Researcher: This site on small ribosomal subunit protein uS8c from Nephroselmis olivacea mixes charged side chains, hydrophobic patches and exposed backbone. How can a nanobody cover the greasy parts without stranding polar groups that give up their water?

The target sequence is: MIQDTIADMLTRIRNANAMRIYTVCMPMTSVAREIAVILETEGWIDSWKEASVNSLILRLKYRGAKQQPILTGLRRVSRSGCRVYVSAKEVPKVLGGMGTAIISTSKGIMTDREARNHRLGGEVICLIW

The starting nanobody is: EVQLVESGGGLVQPGGSLRLSCAASGRSQSIIRMGWFRQAPGQEREFVALIKWSGGLTDYSDSAKGRFTISRDNAKNTVYLQMNSLKPEDTGVYFCAAAEPSEQNRGYWGQGTQVTVSS

Here is the predicted structure of the unmutated complex.
């Protein structure tokens, strides 16, 4: 059975942002964890942790009295039935470089900037802003 | 609206140092990342350094690592780029950029400050 766990993760995050919820829970997978690490190190989320068996918890960020989400855009690019691959020089920039693209490469899941630095292409997973 | 004003550019000899400043004004409290990009004539604008307001993490291009340091002063809403050991290849217009959370997917750019490294 093929399950698009990346799409599920992104949907849960998007829904939580819309409701101004701070904590998002989802099933733990190696891919979800690698994405969570990038979201944290890029400053899009506050933190992540593994909780109980096979659970991933993200803590989202909001700013100001109106609770404006820090992460405002989250777009799945490559999906089942329509994979998107790019060469190293075609790796996309988000907001001219101020956002983040997540790329799955032969050396692992990494940011667009890391992929360009290593001269790696790969599958474009999602765009973040 | 967020407005970005760069300063600190100029002419310097190879091996010299400059400190660039970028002051953010307006609704700058929502800014979550700021960075520096540069552009030489006839070339694409390239990444130099980024500071992620949330967490204070920094990122540098390969050419900037070890020579440049990005830092911030939250009280002044100002980001700095300390550039040491400058080379002629560092010549270009340095732009400050900022990102804020927004449904319109907004990034902001300054007008740029010229840095020239020449003997």
């Amino acid at each position: 059975m093929i399950q698009d766990t990346i799409a599920d993760m992104l949907t849960r995050i998007r829904n939580a942002n819309a409701m101004r919820i701070y904590t998002v829970c989802m099933p733990m997978t190696s891919v979800a964890r690698e994405i969570a690490v990038i979201l944290e190190t890029e400053g899009w989320i506050d933190s992540w942790k593994e909780a109980s068996v096979n659970s991933l918890i993200l803590r989202l960020k909001y700013r100001g009295a109106k609770q404006q989400p820090i992460l405002t855009g989250l777009r799945r690019v490559s999906r089942s039935g329509c994979r998107v691959y790019v060469s190293a020089k075609e790796v996309p920039k988000v907001l001219g470089g101020m956002g983040t693209a997540i790329i799955s490469t032969s050396k692992g899941i990494m940011t667009d900037r890391e992929a360009r630095n290593h001269r790696l292409g790969g599958e474009v997973i999602c765009l973040i802003w | 609206e967020v407005q970005l004003v760069e300063s600190g550019g100029g002419l310097v000899q190879p091996g010299g140092s400059l400190r660039l400043s970028c002051a953010a004004s307006g609704r700058s409290q929502s800014i979550i990342r700021m960075g520096w990009f540069r552009q030489a004539p006839g070339q694409e604008r390239e990444f130099v350094a980024l500071i992620k307001w949330s967490g204070g993490l920094t990122d540098y291009s390969d050419s900037a690592k070890g020579r440049f340091t990005i830092s911030r002063d939250n009280a002044k809403n100002t980001v700095y780029l300390q550039m040491n050991s400058l080379k002629p290849e560092d010549t270009g217009v340095y732009f400050c950029a900022a990102a804020e959370p927004s449904e319109q997917n907004r990034g902001y750019w300054g007008q740029g400050t010229q840095v020239t490294v020449s003997s």

Modeller: The structures here are computed, so every effect on binding is a prediction, not a measurement. Numbering runs sequentially along each chain, without an antibody scheme. Each design makes substitutions in the baseline, the best nanobody so far, and is compared with it.

Researcher: Take Arg27Asn + Ser54Gln + Ser102Val. Arg27 has no steady partner, Ser54 hydrogen-bonds to target Lys61, and the Ser102 backbone bonds to target Thr72.

Modeller: Predicted binding is sharply reduced, and no reliable pose emerges. Glutamine may be too long beside target Lys61, but the three effects cannot be separated.

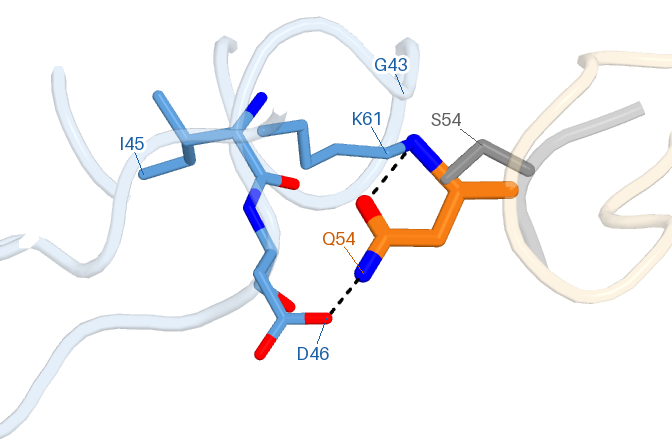
Ser54Gln near target Gly43, Asp46 and Lys61, with the old side chain gray, the new one orange and target residues blue. Dashes in these pictures mark polar contacts in a single prediction; only those that persist from model to model count as bonds in the text.

Researcher: What about Gly107Ile? This CDR3 glycine only grazes target Leu95.

Modeller: The calculation strongly disfavors it and leaves the pose uncertain. A branched side chain restricts the backbone, which this version of the loop may not accommodate.

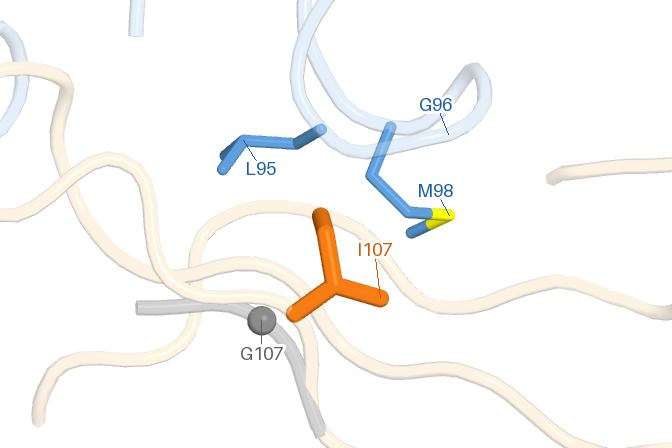
Gly107Ile, laid onto the baseline pose, near target Leu95, Gly96 and Met98.

Researcher: And Ser102Glu, in CDR3, where the backbone bonds to target Thr72?

Modeller: It is predicted to weaken binding greatly, with no dependable pose. Glutamate could make the same backbone bond, so that contact doesn't explain the result.

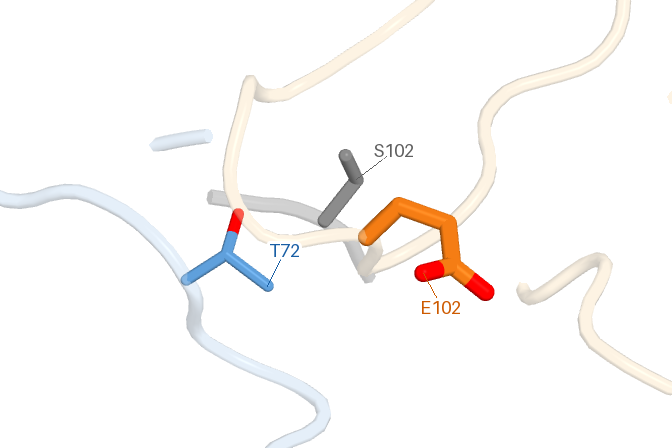
Ser102Glu beside target Thr72.

Researcher: Consider Arg33Ala + Ala99Gly. Arg33, in CDR1, forms a salt bridge with target Glu42, hydrogen-bonds to target Thr100 and the backbone of Glu42 and Met98, and rests on Trp44. Binder Ala99 touches target Met98.

Modeller: The pair is predicted to diminish binding severely, and the complex is poorly defined. Alanine cannot supply arginine's charge or hydrogen bonds, a likely cost, though glycine also removes packing.

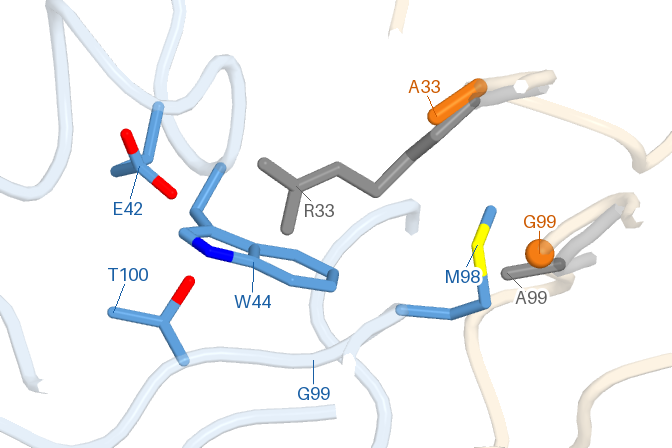
Arg33Ala + Ala99Gly, laid onto the baseline pose, near target Glu42, Trp44 and Met98.

Researcher: How does Arg33Asn + Leu50Ser + Leu57Ile fare? Besides the arginine's network, this involves CDR2 leucines: Leu50 against target Met98 and Leu57 against target Thr41.

Modeller: It is heavily disfavored by the calculation, with no trustworthy pose. Asparagine lacks arginine's reach and charge, and serine offers methionine little hydrophobic cover. Either could contribute.

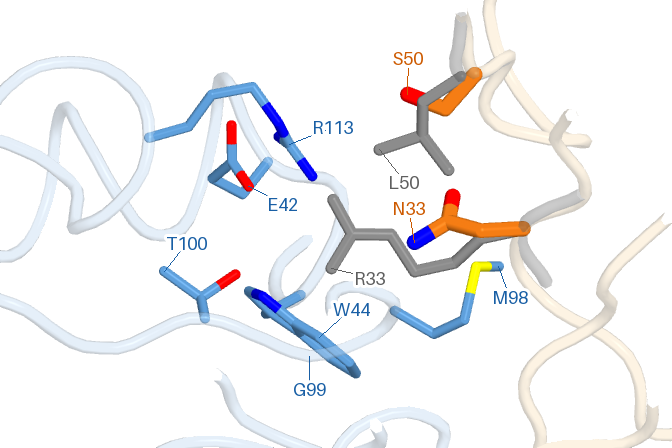
Arg33Asn + Leu50Ser, laid onto the baseline pose, near target Glu42, Trp44 and Met98.

Researcher: What does Lys52Ile do? This CDR2 lysine lies along target Glu42, forms a salt bridge with it, and hydrogen-bonds to the target's Thr41 backbone.

Modeller: Predicted binding is greatly reduced, and the pose is unresolved. Isoleucine keeps hydrocarbon but loses the charged tip, which suggests that packing alone cannot satisfy this acidic spot.

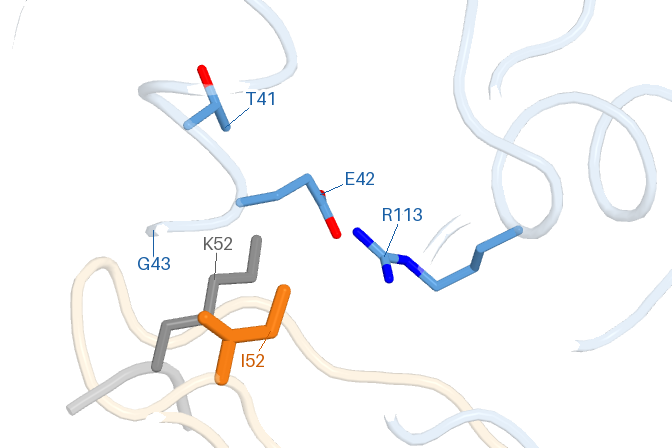
Lys52Ile near target Thr41, Glu42 and Arg113.

Researcher: Consider Gly55Asn + Pro101Asn + Asn105Gln. Gly55 has no steady partner, Pro101 rests on target Ile70, and Asn105 lies against target Leu95 and Trp129.

Modeller: Together they are predicted to strengthen binding, and this becomes the baseline. Asn55 hydrogen-bonds to the target backbone at Glu40 and Thr41. Asn101 does so at Gln68 and Pro69 while still touching Ile70. Gln105 has no steady contact, and Ser102 loses its bond to target Thr72. Short amides pairing with exposed backbone plausibly outweigh those losses, though no substitution is isolated.

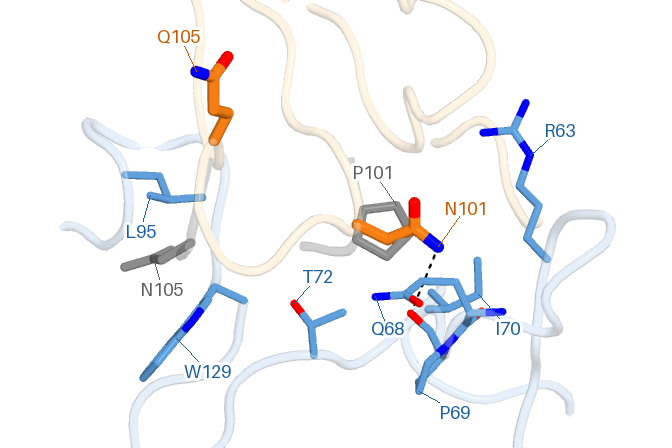
Pro101Asn + Asn105Gln near target Gln68, Pro69, Ile70, Leu95 and Trp129.

Researcher: What about Lys52Ile on this baseline, where lysine still engages target Thr41 and Glu42?

Modeller: Again it is predicted to weaken binding drastically, leaving no reliable pose. The added asparagines apparently cannot compensate for the missing lysine.

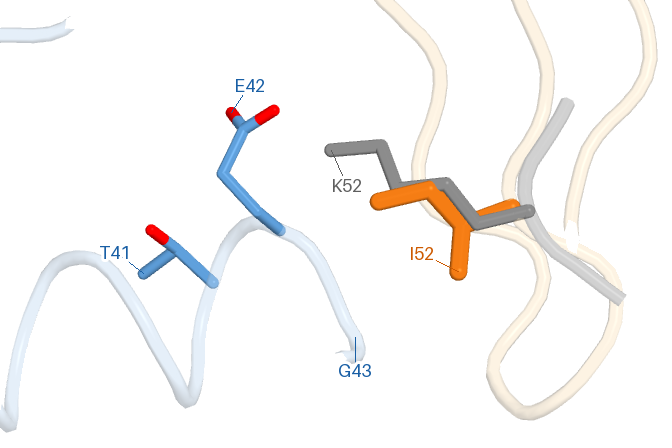
Lys52Ile near target Thr41, Glu42 and Gly43.

Researcher: And Asn101Thr + Gly107Ile? Asn101 bonds to the target's Gln68 and Pro69 backbone and touches Ile70, while Gly107 skims target Leu95.

Modeller: Predicted binding is reduced. Ile107 packs against target Leu95 and Met98, but Thr101 keeps only the Pro69 bond, and binder Ile32 loses target Ile70. Threonine's shorter reach may cost more than the added packing returns.

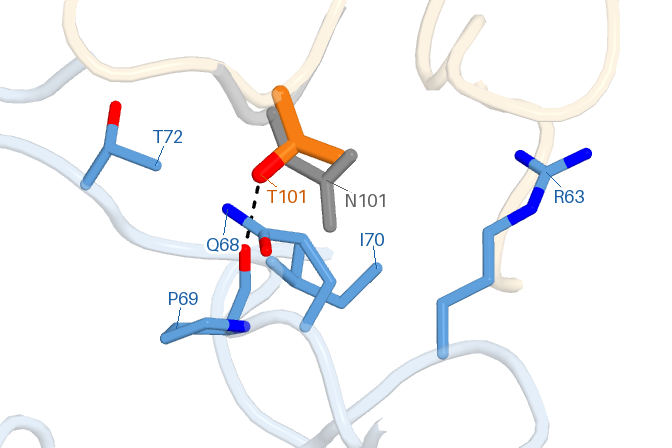
Asn101Thr near target Gln68, Pro69 and Ile70.

Researcher: What happens with Ala99Thr + Gly107Ile? In CDR3, Ala99 sits against target Met98, and Gly107 just brushes target Leu95.

Modeller: This is predicted to boost binding, and both substitutions enter the baseline. Thr99 stays on target Met98, while Ile107 and Gln105 now meet target Leu95. Ser102 regains target Thr72, although binder Phe37 loses target Gly97. Fuller cover of the hydrophobic patch is a plausible reason. Since Gly107Ile alone was disfavored in the starting nanobody, its value seems to depend on its neighbors.

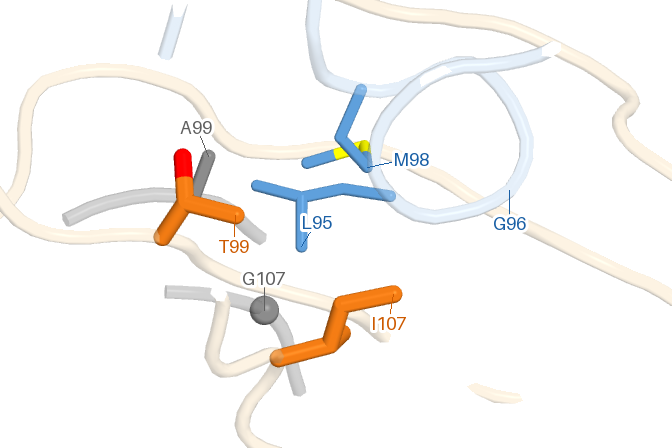
Ala99Thr + Gly107Ile near target Leu95, Gly96 and Met98.

Researcher: What of Ile32Trp? This CDR1 isoleucine leans on target Trp44.

Modeller: The calculation disfavors it by a wide margin. Tryptophan touches target Trp44 and Ile70, but binder Asn101 loses its bond to the target's Gln68 backbone. The bulky ring may disturb the neighboring CDR3 loop despite adding contact.

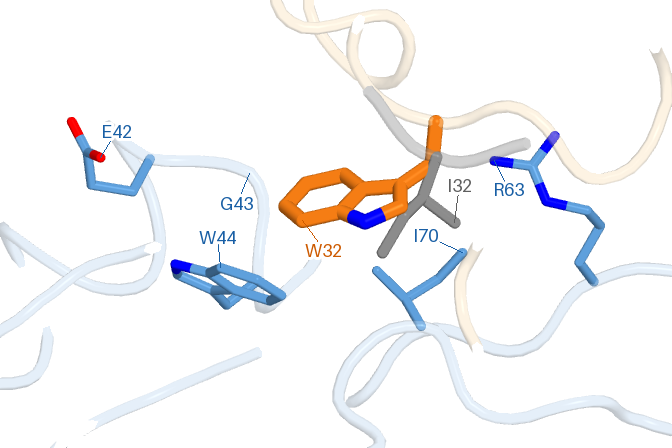
Ile32Trp near target Trp44, Arg63 and Ile70.

Researcher: Take Ser28Thr + Leu57Arg + Ser102Glu. Ser28 grazes target Arg63, Leu57 rests on target Thr41, and the Ser102 backbone bonds to target Thr72.

Modeller: Predicted binding is essentially unchanged, so the baseline stays. Thr28 and Arg57 keep their predecessors' contacts, while Glu102 gives up Thr72 and skims the target loop from Gly64 to Gln68. Binder Asn101 loses target Ile70, and Gln105 loses target Leu95. Glutamate seems tolerable in this setting, though opposing effects may cancel.

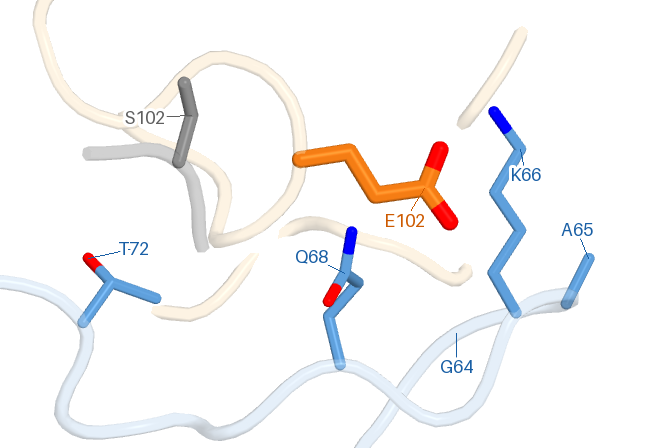
Ser102Glu near target Gly64, Lys66, Gln68 and Thr72.

Researcher: And Ser30Asn + Arg33Ile? Ser30 lightly touches target Arg63. Arg33 has its salt bridge to target Glu42, its bonds to target backbone, and packing against Trp44 and Met98.

Modeller: These are predicted to diminish binding substantially. Asn30 only brushes target Arg63 and Gln68. Ile33 keeps the packing but none of the polar links. Binder Lys52 shifts its backbone partner from target Thr41 to Glu42, and Asn55 loses its bonds to the target. As with the other Arg33 replacements, the missing charged network is the likeliest cause, though it is never removed alone.

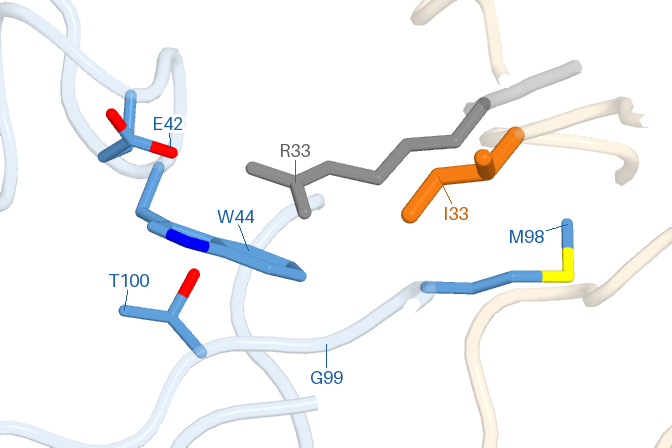
Arg33Ile near target Glu42, Trp44 and Met98.

Researcher: What does Ser28Thr do by itself? This CDR1 serine has only a glancing contact with target Arg63.

Modeller: Predicted binding is improved, and Thr28 joins the baseline. Its backbone hydrogen-bonds to target Arg63, and binder Asn101 gains packing on target Gln68, while Ser102 loses target Thr72. Because the new bond uses the main chain, threonine probably acts indirectly, by shaping the loop.

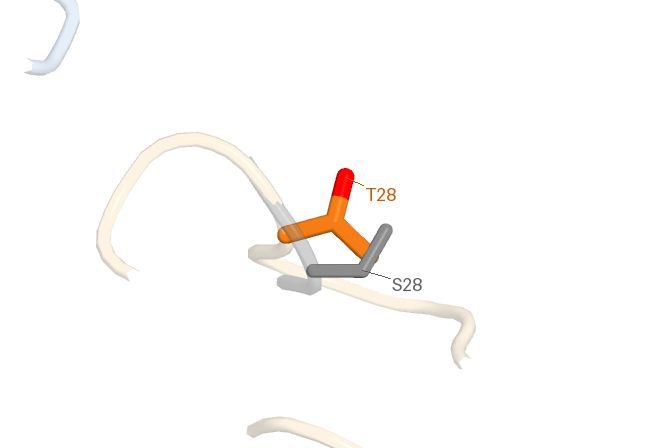
Ser28Thr, with no target residue close enough to be drawn.

Researcher: Consider Asn55Ser + Asp59Lys + Ala98Ile. Asn55 bonds to the target's Glu40 and Thr41 backbone. Asp59 forms a salt bridge with target Arg113 but sits near the like-charged Glu42. Binder Ala98 grazes target Met98.

Modeller: The set is strongly disfavored by the calculation, and no dependable pose remains. Lysine might relieve repulsion from target Glu42, but would face positive Arg113. Serine's shorter reach or isoleucine's bulk could also contribute.

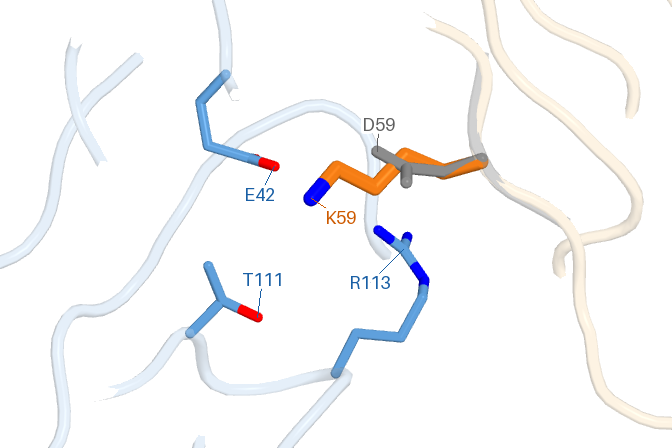
Asp59Lys, laid onto the baseline pose, near target Glu42, Thr111 and Arg113.

Researcher: Which design is best overall?

Modeller: The one carrying Ser28Thr + Gly55Asn + Ala99Thr + Pro101Asn + Asn105Gln + Gly107Ile. Its predicted binding is greatly improved over the start, with a confidently modelled interface.

Its sequence is: EVQLVESGGGLVQPGGSLRLSCAASGRTQSIIRMGWFRQAPGQEREFVALIKWSNGLTDYSDSAKGRFTISRDNAKNTVYLQMNSLKPEDTGVYFCAATENSEQQRIYWGQGTQVTVSS

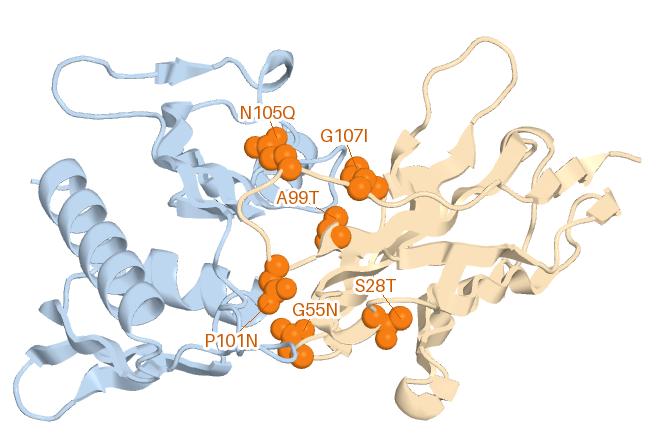
The final complex, with the target pale blue, the binder pale orange and side chains that differ from the start as orange spheres.

Researcher: So what does this target want from a binder?

Modeller: The predictions favor long, positive side chains at binder positions 33 and 52, pairing with target Glu42 and nearby backbone. Support is most direct for Lys52. The favored designs also keep Asp59 opposite target Arg113, and use asparagines at 55 and 101 to hydrogen-bond with target backbone around Glu40 and Gln68.

For the hydrophobic surface, they favor binder Phe37, Leu50 and Thr99 around target Met98, and Ile32 against target Trp44 and Ile70. Ile107 suits target Leu95 when accompanied by Thr99 and Asn101, and Thr28 appears to help CDR1 present its backbone to target Arg63.

They argue against uncharged replacements for Arg33 or Lys52, a bulky ring at 32, and assuming that a CDR3 substitution behaves alike in every background.